Substitutions in an antibody against the sugar diacid utilization regulator

Target, the sugar diacid utilization regulator from Eubacteriales (possibly one domain of it): MHEIHQYDIQKNGELIDTLECYLNHKQSIRKTSELMGVHARTVSYRLQKIVKLTRIDFDNIVEMLAVRNGIIILKILELL
Starting antibody, heavy-chain then light-chain variable domain, each numbered sequentially: VH: EVQLVESGGGLVQPGGSLRLSCAASEFTISDYEISWVRQAPGKGLEWVSVIWPDGYADYADSVKGRFTISRDSSKNTLYLQMNSLRAEDTAVYYCARLKQIHRLAYWGQGTLVTVSS VL: DIQMTQPPSPLFASVGDRVTITCRASQSVDFFLAWYQQKPGKAPKLLIYKASTLQSGVPSRFSGSGSETEFTLTISSLQPDDFATYYCQQYDTLPWTFGQGTKVEIK

Predicted starting complex, target first:
Amino acid sequence: MHEIHQYDIQKNGELIDTLECYLNHKQSIRKTSELMGVHARTVSYRLQKIVKLTRIDFDNIVEMLAVRNGIIILKILELL
Amino acid sequence: EVQLVESGGGLVQPGGSLRLSCAASEFTISDYEISWVRQAPGKGLEWVSVIWPDGYADYADSVKGRFTISRDSSKNTLYLQMNSLRAEDTAVYYCARLKQIHRLAYWGQGTLVTVSS
Amino acid sequence: DIQMTQPPSPLFASVGDRVTITCRASQSVDFFLAWYQQKPGKAPKLLIYKASTLQSGVPSRFSGSGSETEFTLTISSLQPDDFATYYCQQYDTLPWTFGQGTKVEIK
Repeated sequence: MHEIHQYDIQKNGELIDTLECYLNHKQSIRKTSELMGVHARTVSYRLQKIVKLTRIDFDNIVEMLAVRNGIIILKILELL
Repeated sequence: EVQLVESGGGLVQPGGSLRLSCAASEFTISDYEISWVRQAPGKGLEWVSVIWPDGYADYADSVKGRFTISRDSSKNTLYLQMNSLRAEDTAVYYCARLKQIHRLAYWGQGTLVTVSS
Repeated sequence: DIQMTQPPSPLFASVGDRVTITCRASQSVDFFLAWYQQKPGKAPKLLIYKASTLQSGVPSRFSGSGSETEFTLTISSLQPDDFATYYCQQYDTLPWTFGQGTKVEIK
């Protein structure tokens, strides 16, 4: 999460918002693109950027729990 | 489990048209990226087209303007409309569902298209 | 377009051999590289994604390494079921492109 947050500060904040929407909506690219008002391809490439930065695997449930916890911690600390 | 079954292949003359179908089961086709990949006899694999969940499509340059990927959600079926066929389009055509972040994890068994005079 | 190059086919090997197949990209694809196995008359089967992550259900004798432009698929001890053609594929940038394949044949 720290690498994504650092990147988002530099790049207008879109990656963490996209990741949270994706995880909150059953990892649905379609639903995420609808809610965020962007093309599905855009969502897909943002998620690929997140994988580039972090090497996370969206199929790994333990990693996904850690990612969700990281987002919650950042919100509690008011860093988002 | 996730299954993809292609159909509609056959023999066609150059300049002709065919429509391939890919029937999907155990998942909703509009929820996933789905791709066509082809393989000429004795040759390697070539990506042809992808349809994104919102319906937008991308194409390989070799087929752009001649092929159209589409789907019918009520039939849970993907289509590839192939027009202006050439001998170079002769191949087994696979449909493949992407698993998250662009890997081709689920493949059908393919349907053969032969373009010959 | 990013060209993917694999070594000349066939690669001859015996059961029990350590087999290494290389793949080179014409420009960096980061680690967005997949490996597929294909047997005659069958669809390709995904083995490895993210250069080194094993797809679920794939035997642990398969492994992948590399990044950027140079990648390697390794079979630590070749089994009879592993005689097949192996393709690398980049999925960093459209159009997604495959190597021409490396056929592993019995020596």

Every structure and every binding outcome below is computed from modelled complexes of antibody and target; none is measured.

What happens when the starting design takes heavy-chain I to F at position 101, in CDR-H3, and light-chain F to E at position 31, in CDR-L1? The predicted effect is strongly negative, and the starting design remains the running best. Before the change, heavy-chain I101 sits against target L47, Q48 and F58, while light-chain F31 covers target V51, K52 and R55. Afterwards the model finds no dependable placement for the antibody. The acidic E31 gives up an aromatic surface, which may contribute, but the pair cannot be separated.

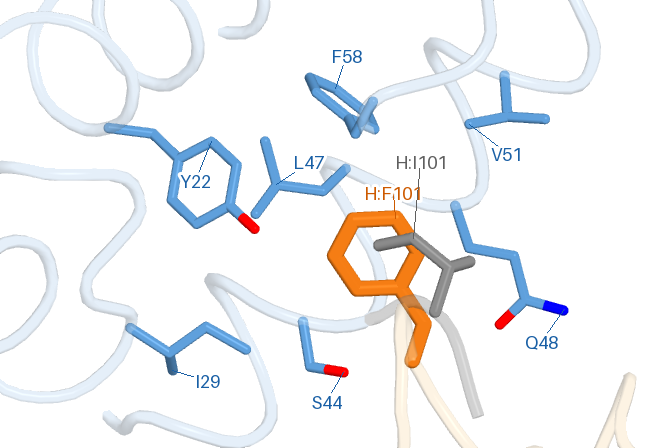
Heavy-chain I to F at position 101, with the old side chain in gray, the new one in orange and target residues, including L47, Q48 and F58, in blue. Each close-up shows one of several predicted models, with close polar atoms joined by dashes; a bond that most other predictions lack is treated as absent in the text.

What if three heavy-chain residues change together: D to V at position 54, Y to R at position 56 (both CDR-H2) and K to H at position 99 (CDR-H3)? This variant is predicted to be strongly deleterious, so nothing is carried forward. In the running best, D54 hydrogen-bonds to target H39 and to the backbone of A40, Y56 lies against target R41, and K99 forms a salt bridge with target D59. None of these contacts can be read reliably in the variant. One plausible factor is charge: V54 cannot replace the acid's polar contacts, and R56 would bring a positive charge towards R41.

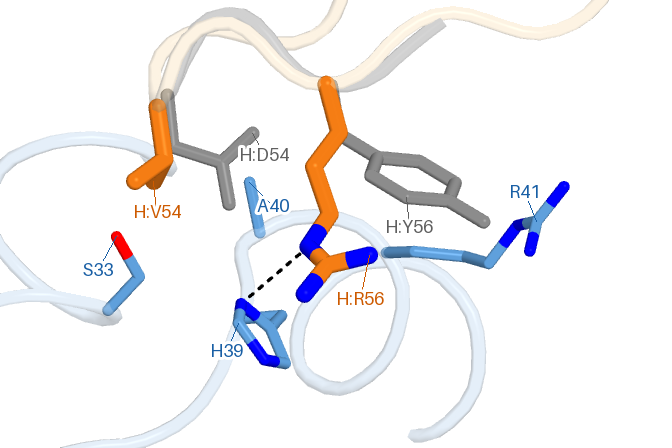
Heavy-chain D to V at position 54 and Y to R at position 56, shown near target H39, A40 and R41.

Does the interface tolerate heavy-chain K to R at position 99 and Q to I at position 100, together with light-chain D to Q at position 30? The modelled interface deteriorates badly, and the running best is unchanged. Heavy-chain K99 pairs with target D59, Q100 hydrogen-bonds to target Q27 and touches F58, and light-chain D30 forms a salt bridge with target K52. R99 keeps its positive charge, so charge loss there is not the explanation. Q30 does lose the negative charge facing K52, which may matter, though the variant has no trustworthy pose to confirm it.

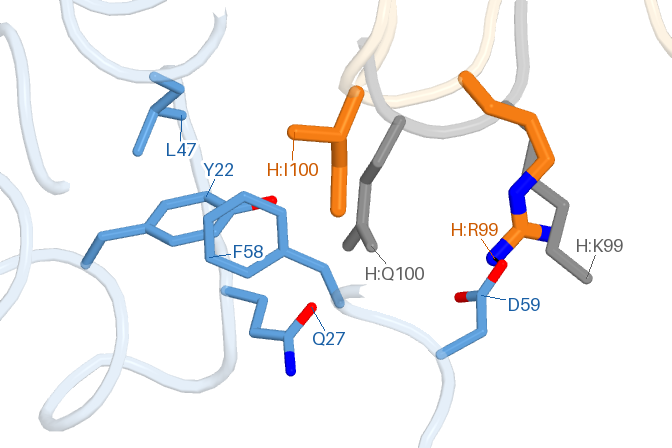
Heavy-chain Q to I at position 100 and K to R at position 99, shown near target Q27, F58 and D59.

How does the light chain fare with F to R at position 32 (CDR-L1), S to Y at position 52 (CDR-L2) and Y to A at position 91 (CDR-L3)? The three are together predicted to diminish binding severely, and none is kept. F32 rests on target Q48, V51 and K52; S52 has no lasting contact; Y91 hydrogen-bonds to Q48 through its own backbone. R32 would place a positive charge near K52, a likely source of repulsion. The binding position is lost in the model, so the shares of Y52 and A91 stay unknown.

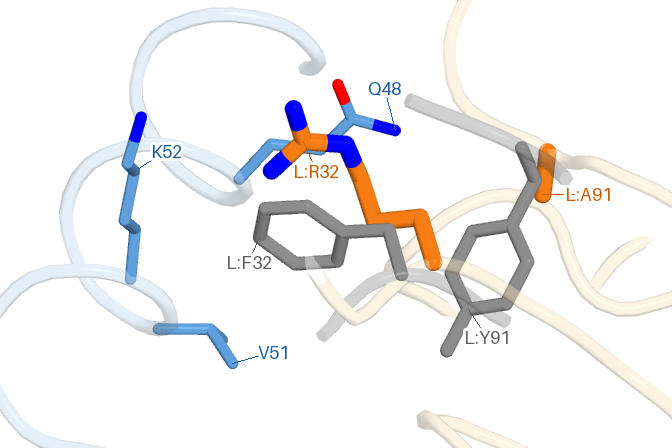
Light-chain F to R at position 32 and Y to A at position 91, shown near target Q48, V51 and K52.

Can CDR-L1 of the light chain accept D to G at position 30 and F to Y at position 31? The predicted effect is again strongly negative, and the running best stands. D30 both touches and salt-bridges target K52, and F31 covers V51, K52 and R55. G30 has no side chain to make that charged contact, which probably hurts. Y31 is still aromatic, so its part in the failure is unclear, and the model offers no settled arrangement to examine.

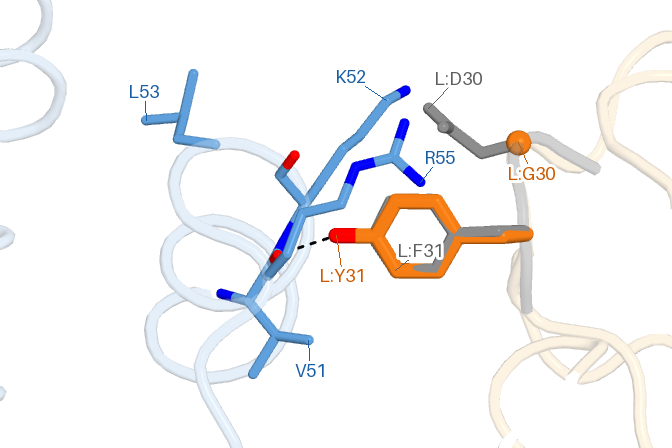
Light-chain F to Y at position 31 and D to G at position 30, shown near target V51, K52 and R55.

What do heavy-chain W to E at position 52 (CDR-H2) and light-chain K to Y at position 50 (CDR-L2) do? They are predicted to be deleterious, though less drastically than the variants so far, and the running best is retained. W52 covers target R41 and S44; E52 still touches R41 and hydrogen-bonds to its backbone, but loses S44. Light-chain K50 gives up its hydrogen bonds to the backbones of R55 and I56, while Y50 lies against V51 and D57 instead. Nearby, heavy-chain H102 loses several contacts with S44, Y45 and Q48. The loss of broad aromatic surface at position 52 may be part of the cost.

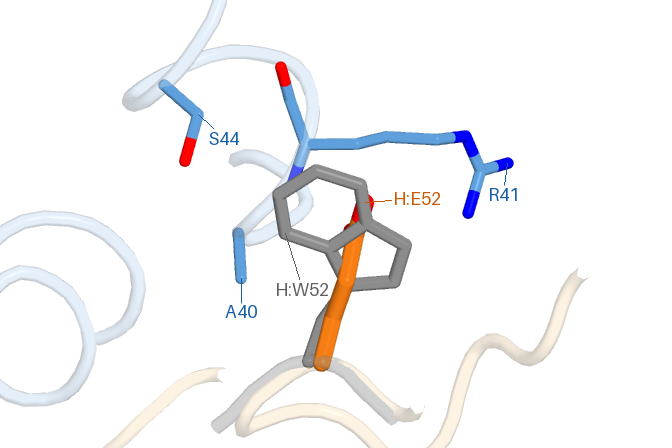
Heavy-chain W to E at position 52, shown near target A40, R41 and S44.

Would a smaller side chain serve at heavy-chain position 101, with I to A there and light-chain S to P at position 52? The modelled interface deteriorates, and both substitutions are dropped. I101 reaches target L47, Q48 and F58, whereas A101 touches only S44. Position 52 of the light chain has no steady contact before or after. Light-chain D92 gains a salt bridge with K52, yet this does not rescue the variant. The likeliest reason is that alanine is too small to fill the nonpolar space isoleucine occupied.

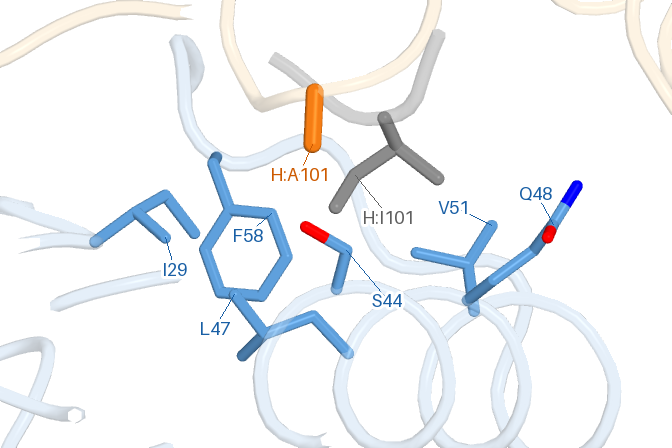
Heavy-chain I to A at position 101, shown near target S44, L47, Q48 and F58.

What follows from two heavy-chain substitutions, I to M at position 34 (CDR-H1) and H to F at position 102 (CDR-H3)? The predicted effect is positive, and this variant becomes the running best, so M34 and F102 are carried forward. Position 34 has no steady target contact in either version. H102 hydrogen-bonds to target S44 and Q48 and touches S44, Y45 and Q48; F102 loses the hydrogen bonds but keeps all three neighbors. A nonpolar ring may suit this surface better than a polar one, although M34 could also contribute.

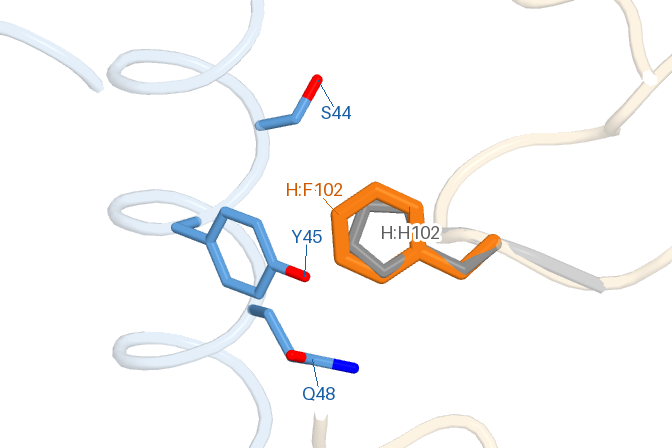
Heavy-chain H to F at position 102, shown near target S44, Y45 and Q48.

With those two in place, what do heavy-chain S to Q at position 30 and R to N at position 103, plus light-chain F to L at position 32, bring? This variant is predicted to be deleterious, and the running best does not change. Q30 swaps a hydrogen bond with target R30 for simple contact. N103 loses the salt bridge R103 makes with D59, and L32 keeps Q48 and K52 but leaves V51. Light-chain D30 also loses its salt bridge with K52. The weaker charge pairing is a reasonable suspect, but the three substitutions are not tested apart.

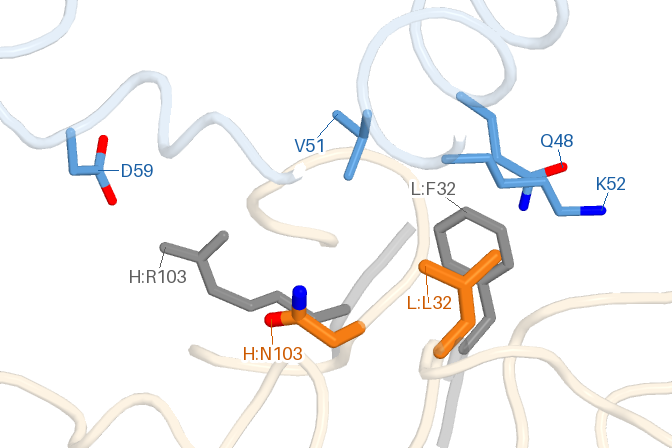
Light-chain F to L at position 32 and heavy-chain R to N at position 103, shown near target Q48, V51, K52 and D59.

Is CDR-L3 of the light chain open to Y to D at position 91 and D to N at position 92? Together they are predicted to diminish binding severely, and neither is adopted. The contacts do not explain this: D91 keeps the backbone hydrogen bond to target Q48 that Y91 makes, and N92 adds another. The change from a large aromatic to a small acid at position 91 may matter in ways the contact list does not show.

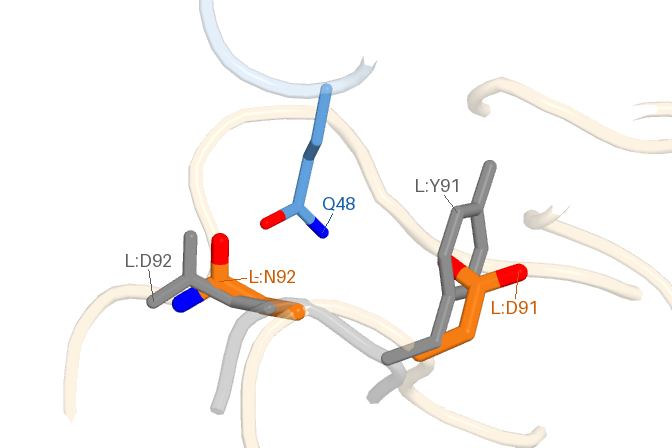
Light-chain Y to D at position 91 and D to N at position 92, shown near target Q48.

What becomes of the light chain with F to N at position 32 and K to L at position 50? The modelled interface deteriorates sharply, leaving the running best in place. F32 covers target Q48, V51 and K52, while K50 now salt-bridges D57 as well as hydrogen-bonding to the backbones of R55 and I56. Neither set of contacts survives in a believable pose. L50 has no charge to offer D57, and N32 is a small polar group where an aromatic had been; either could contribute.

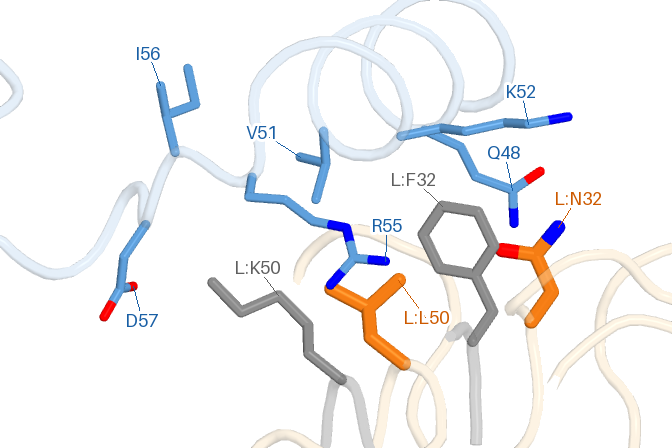
Light-chain K to L at position 50 and F to N at position 32, shown near target Q48, V51, K52, R55, I56 and D57.

Can a negative charge move one place along CDR-H1, with heavy-chain S to D at position 30 and D to A at position 31? The predicted effect is neutral, and the running best is kept as it was. D31 forms a salt bridge with target R30; in the variant D30 makes that bridge and A31 has no steady contact. The likely reason for the even result is that one acid still answers the same positive charge.

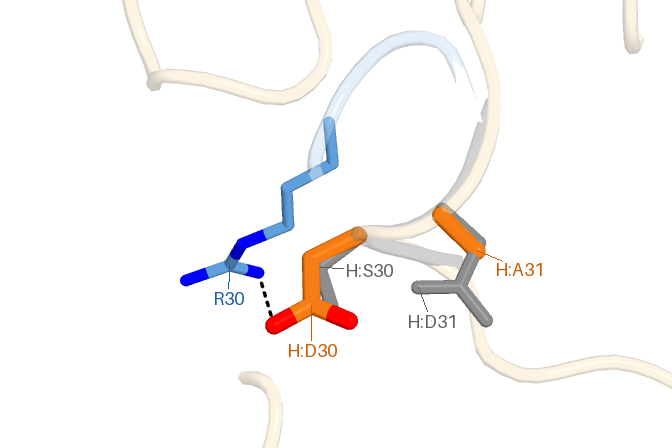
Heavy-chain S to D at position 30 and D to A at position 31, shown near target R30.

How do heavy-chain W to E at position 52 and D to M at position 54 perform alongside light-chain Y to R at position 49, in the framework? They are predicted to be strongly deleterious, and all three are set aside. W52 covers target R41 and S44, D54 hydrogen-bonds to the backbone of A40, and Y49 touches and hydrogen-bonds to D57. The model no longer gives a firm binding position. M54 cannot replace the acid's hydrogen bond, a possible factor; R49 might have been expected to attract D57, so charge alone does not account for the result.

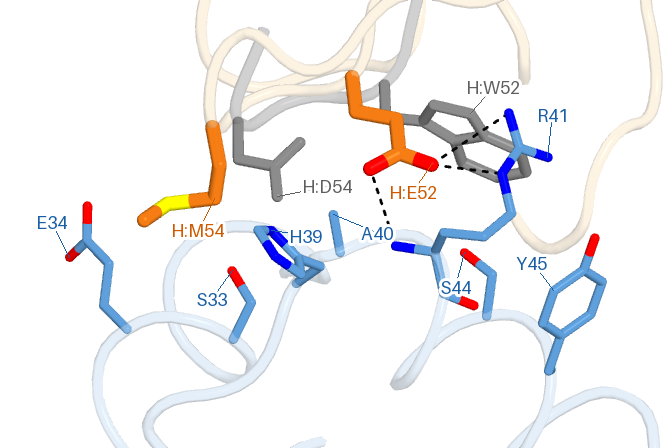
Heavy-chain W to E at position 52 and D to M at position 54, shown near target A40, R41 and S44.

What do heavy-chain S to N at position 30 and I to P at position 101, with light-chain D to N at position 92, do to the running best? The variant is predicted to be beneficial, and all three substitutions are carried forward. N30 makes only slight contact with target R30, and N92 only slight contact with Q48. P101 trades L47 and F58 for V51 while keeping Q48, and neighboring Q100 now reaches L47. A compact nonpolar residue appears to fit here, though the gain belongs to the group.

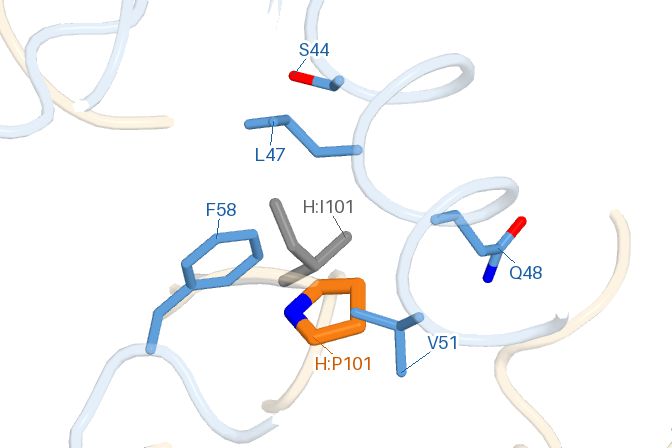
Heavy-chain I to P at position 101, shown near target L47, Q48, V51 and F58.

Do two conservative changes matter, heavy-chain I to L at position 29 (CDR-H1) and light-chain L to M at position 94 (CDR-L3)? The two are predicted to boost binding, and the variant becomes the running best with both included. L29 has no steady target contact, as before, and M94 brushes Y45 just as L94 did. The differences lie elsewhere: heavy-chain W52 gains contact with A40 and a hydrogen bond to S44, and Q100 reaches Y22. Why these substitutions would produce those shifts is not evident from the contacts.

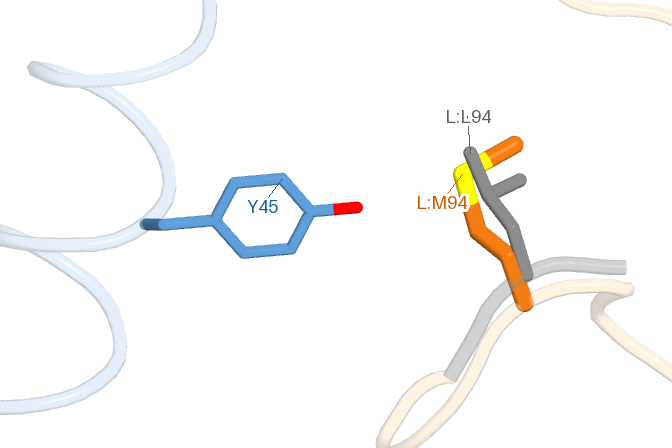
Light-chain L to M at position 94, shown near target Y45.

And if heavy-chain P to D at position 101 is combined with light-chain S to Q at position 52? The predicted effect is strongly negative, and the running best keeps P101 and S52. P101 lies against target Q48 and V51; D101 only grazes Q48. Position 52 touches R55 lightly in both versions. W52 and Y56 of the heavy chain lose hydrogen bonds to S44 and R41, while D58 gains a salt bridge with R41 that does not compensate. A charged acid is probably a poor match for the nonpolar side of V51.

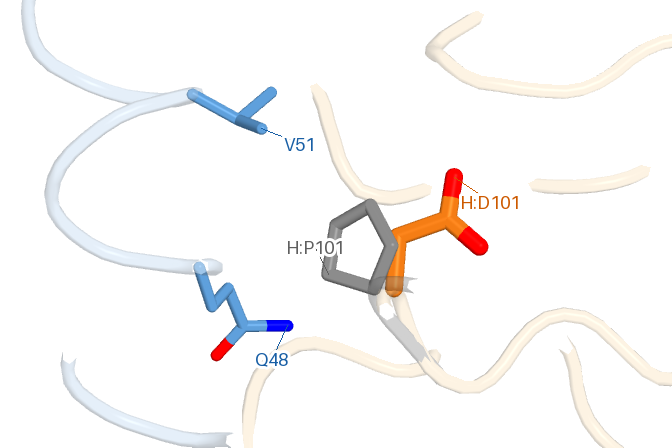
Heavy-chain P to D at position 101, shown near target Q48 and V51.

The overall best is therefore the variant that added L29 and M94 on top of N30, M34, P101 and F102 in the heavy chain and N92 in the light chain. It is predicted to be far better than the starting design.

Final antibody, heavy-chain then light-chain: VH: EVQLVESGGGLVQPGGSLRLSCAASEFTLNDYEMSWVRQAPGKGLEWVSVIWPDGYADYADSVKGRFTISRDSSKNTLYLQMNSLRAEDTAVYYCARLKQPFRLAYWGQGTLVTVSS VL: DIQMTQPPSPLFASVGDRVTITCRASQSVDFFLAWYQQKPGKAPKLLIYKASTLQSGVPSRFSGSGSETEFTLTISSLQPDDFATYYCQQYNTMPWTFGQGTKVEIK

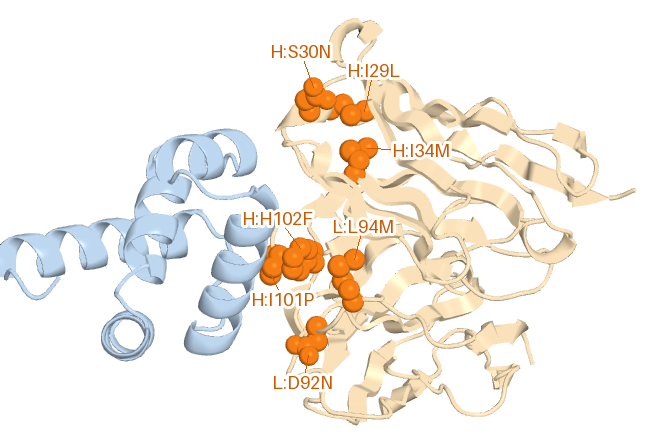
The whole final complex, with the target in pale blue, the antibody in pale orange and the side chains that differ from the start as orange spheres.

What does this target want from a binder? The predictions favor a compact nonpolar residue at heavy-chain position 101, beside target Q48 and V51: P and I both appear in running bests, while A and D fall in losing variants. At position 102 they favor aromatic F against S44, Y45 and Q48. W52 is worth keeping, since both variants with E there lose.

Charge should answer charge. An acid at heavy-chain position 30 or 31 meets target R30, K99 and R103 meet D59, and light-chain D30 meets K52. Heavy-chain D54 supplies a hydrogen bond to the backbone of A40, and light-chain K50 does the same for R55 and I56. Light-chain F31 and F32 offer aromatic surface around V51 and K52, and every variant that alters either one loses.

The predictions advise against removing these charges, placing an acid at heavy-chain position 101, or trading the light-chain aromatics for polar or charged groups. Some doubt remains throughout: every variant combines substitutions, so these are patterns across groups, not proven effects of single residues.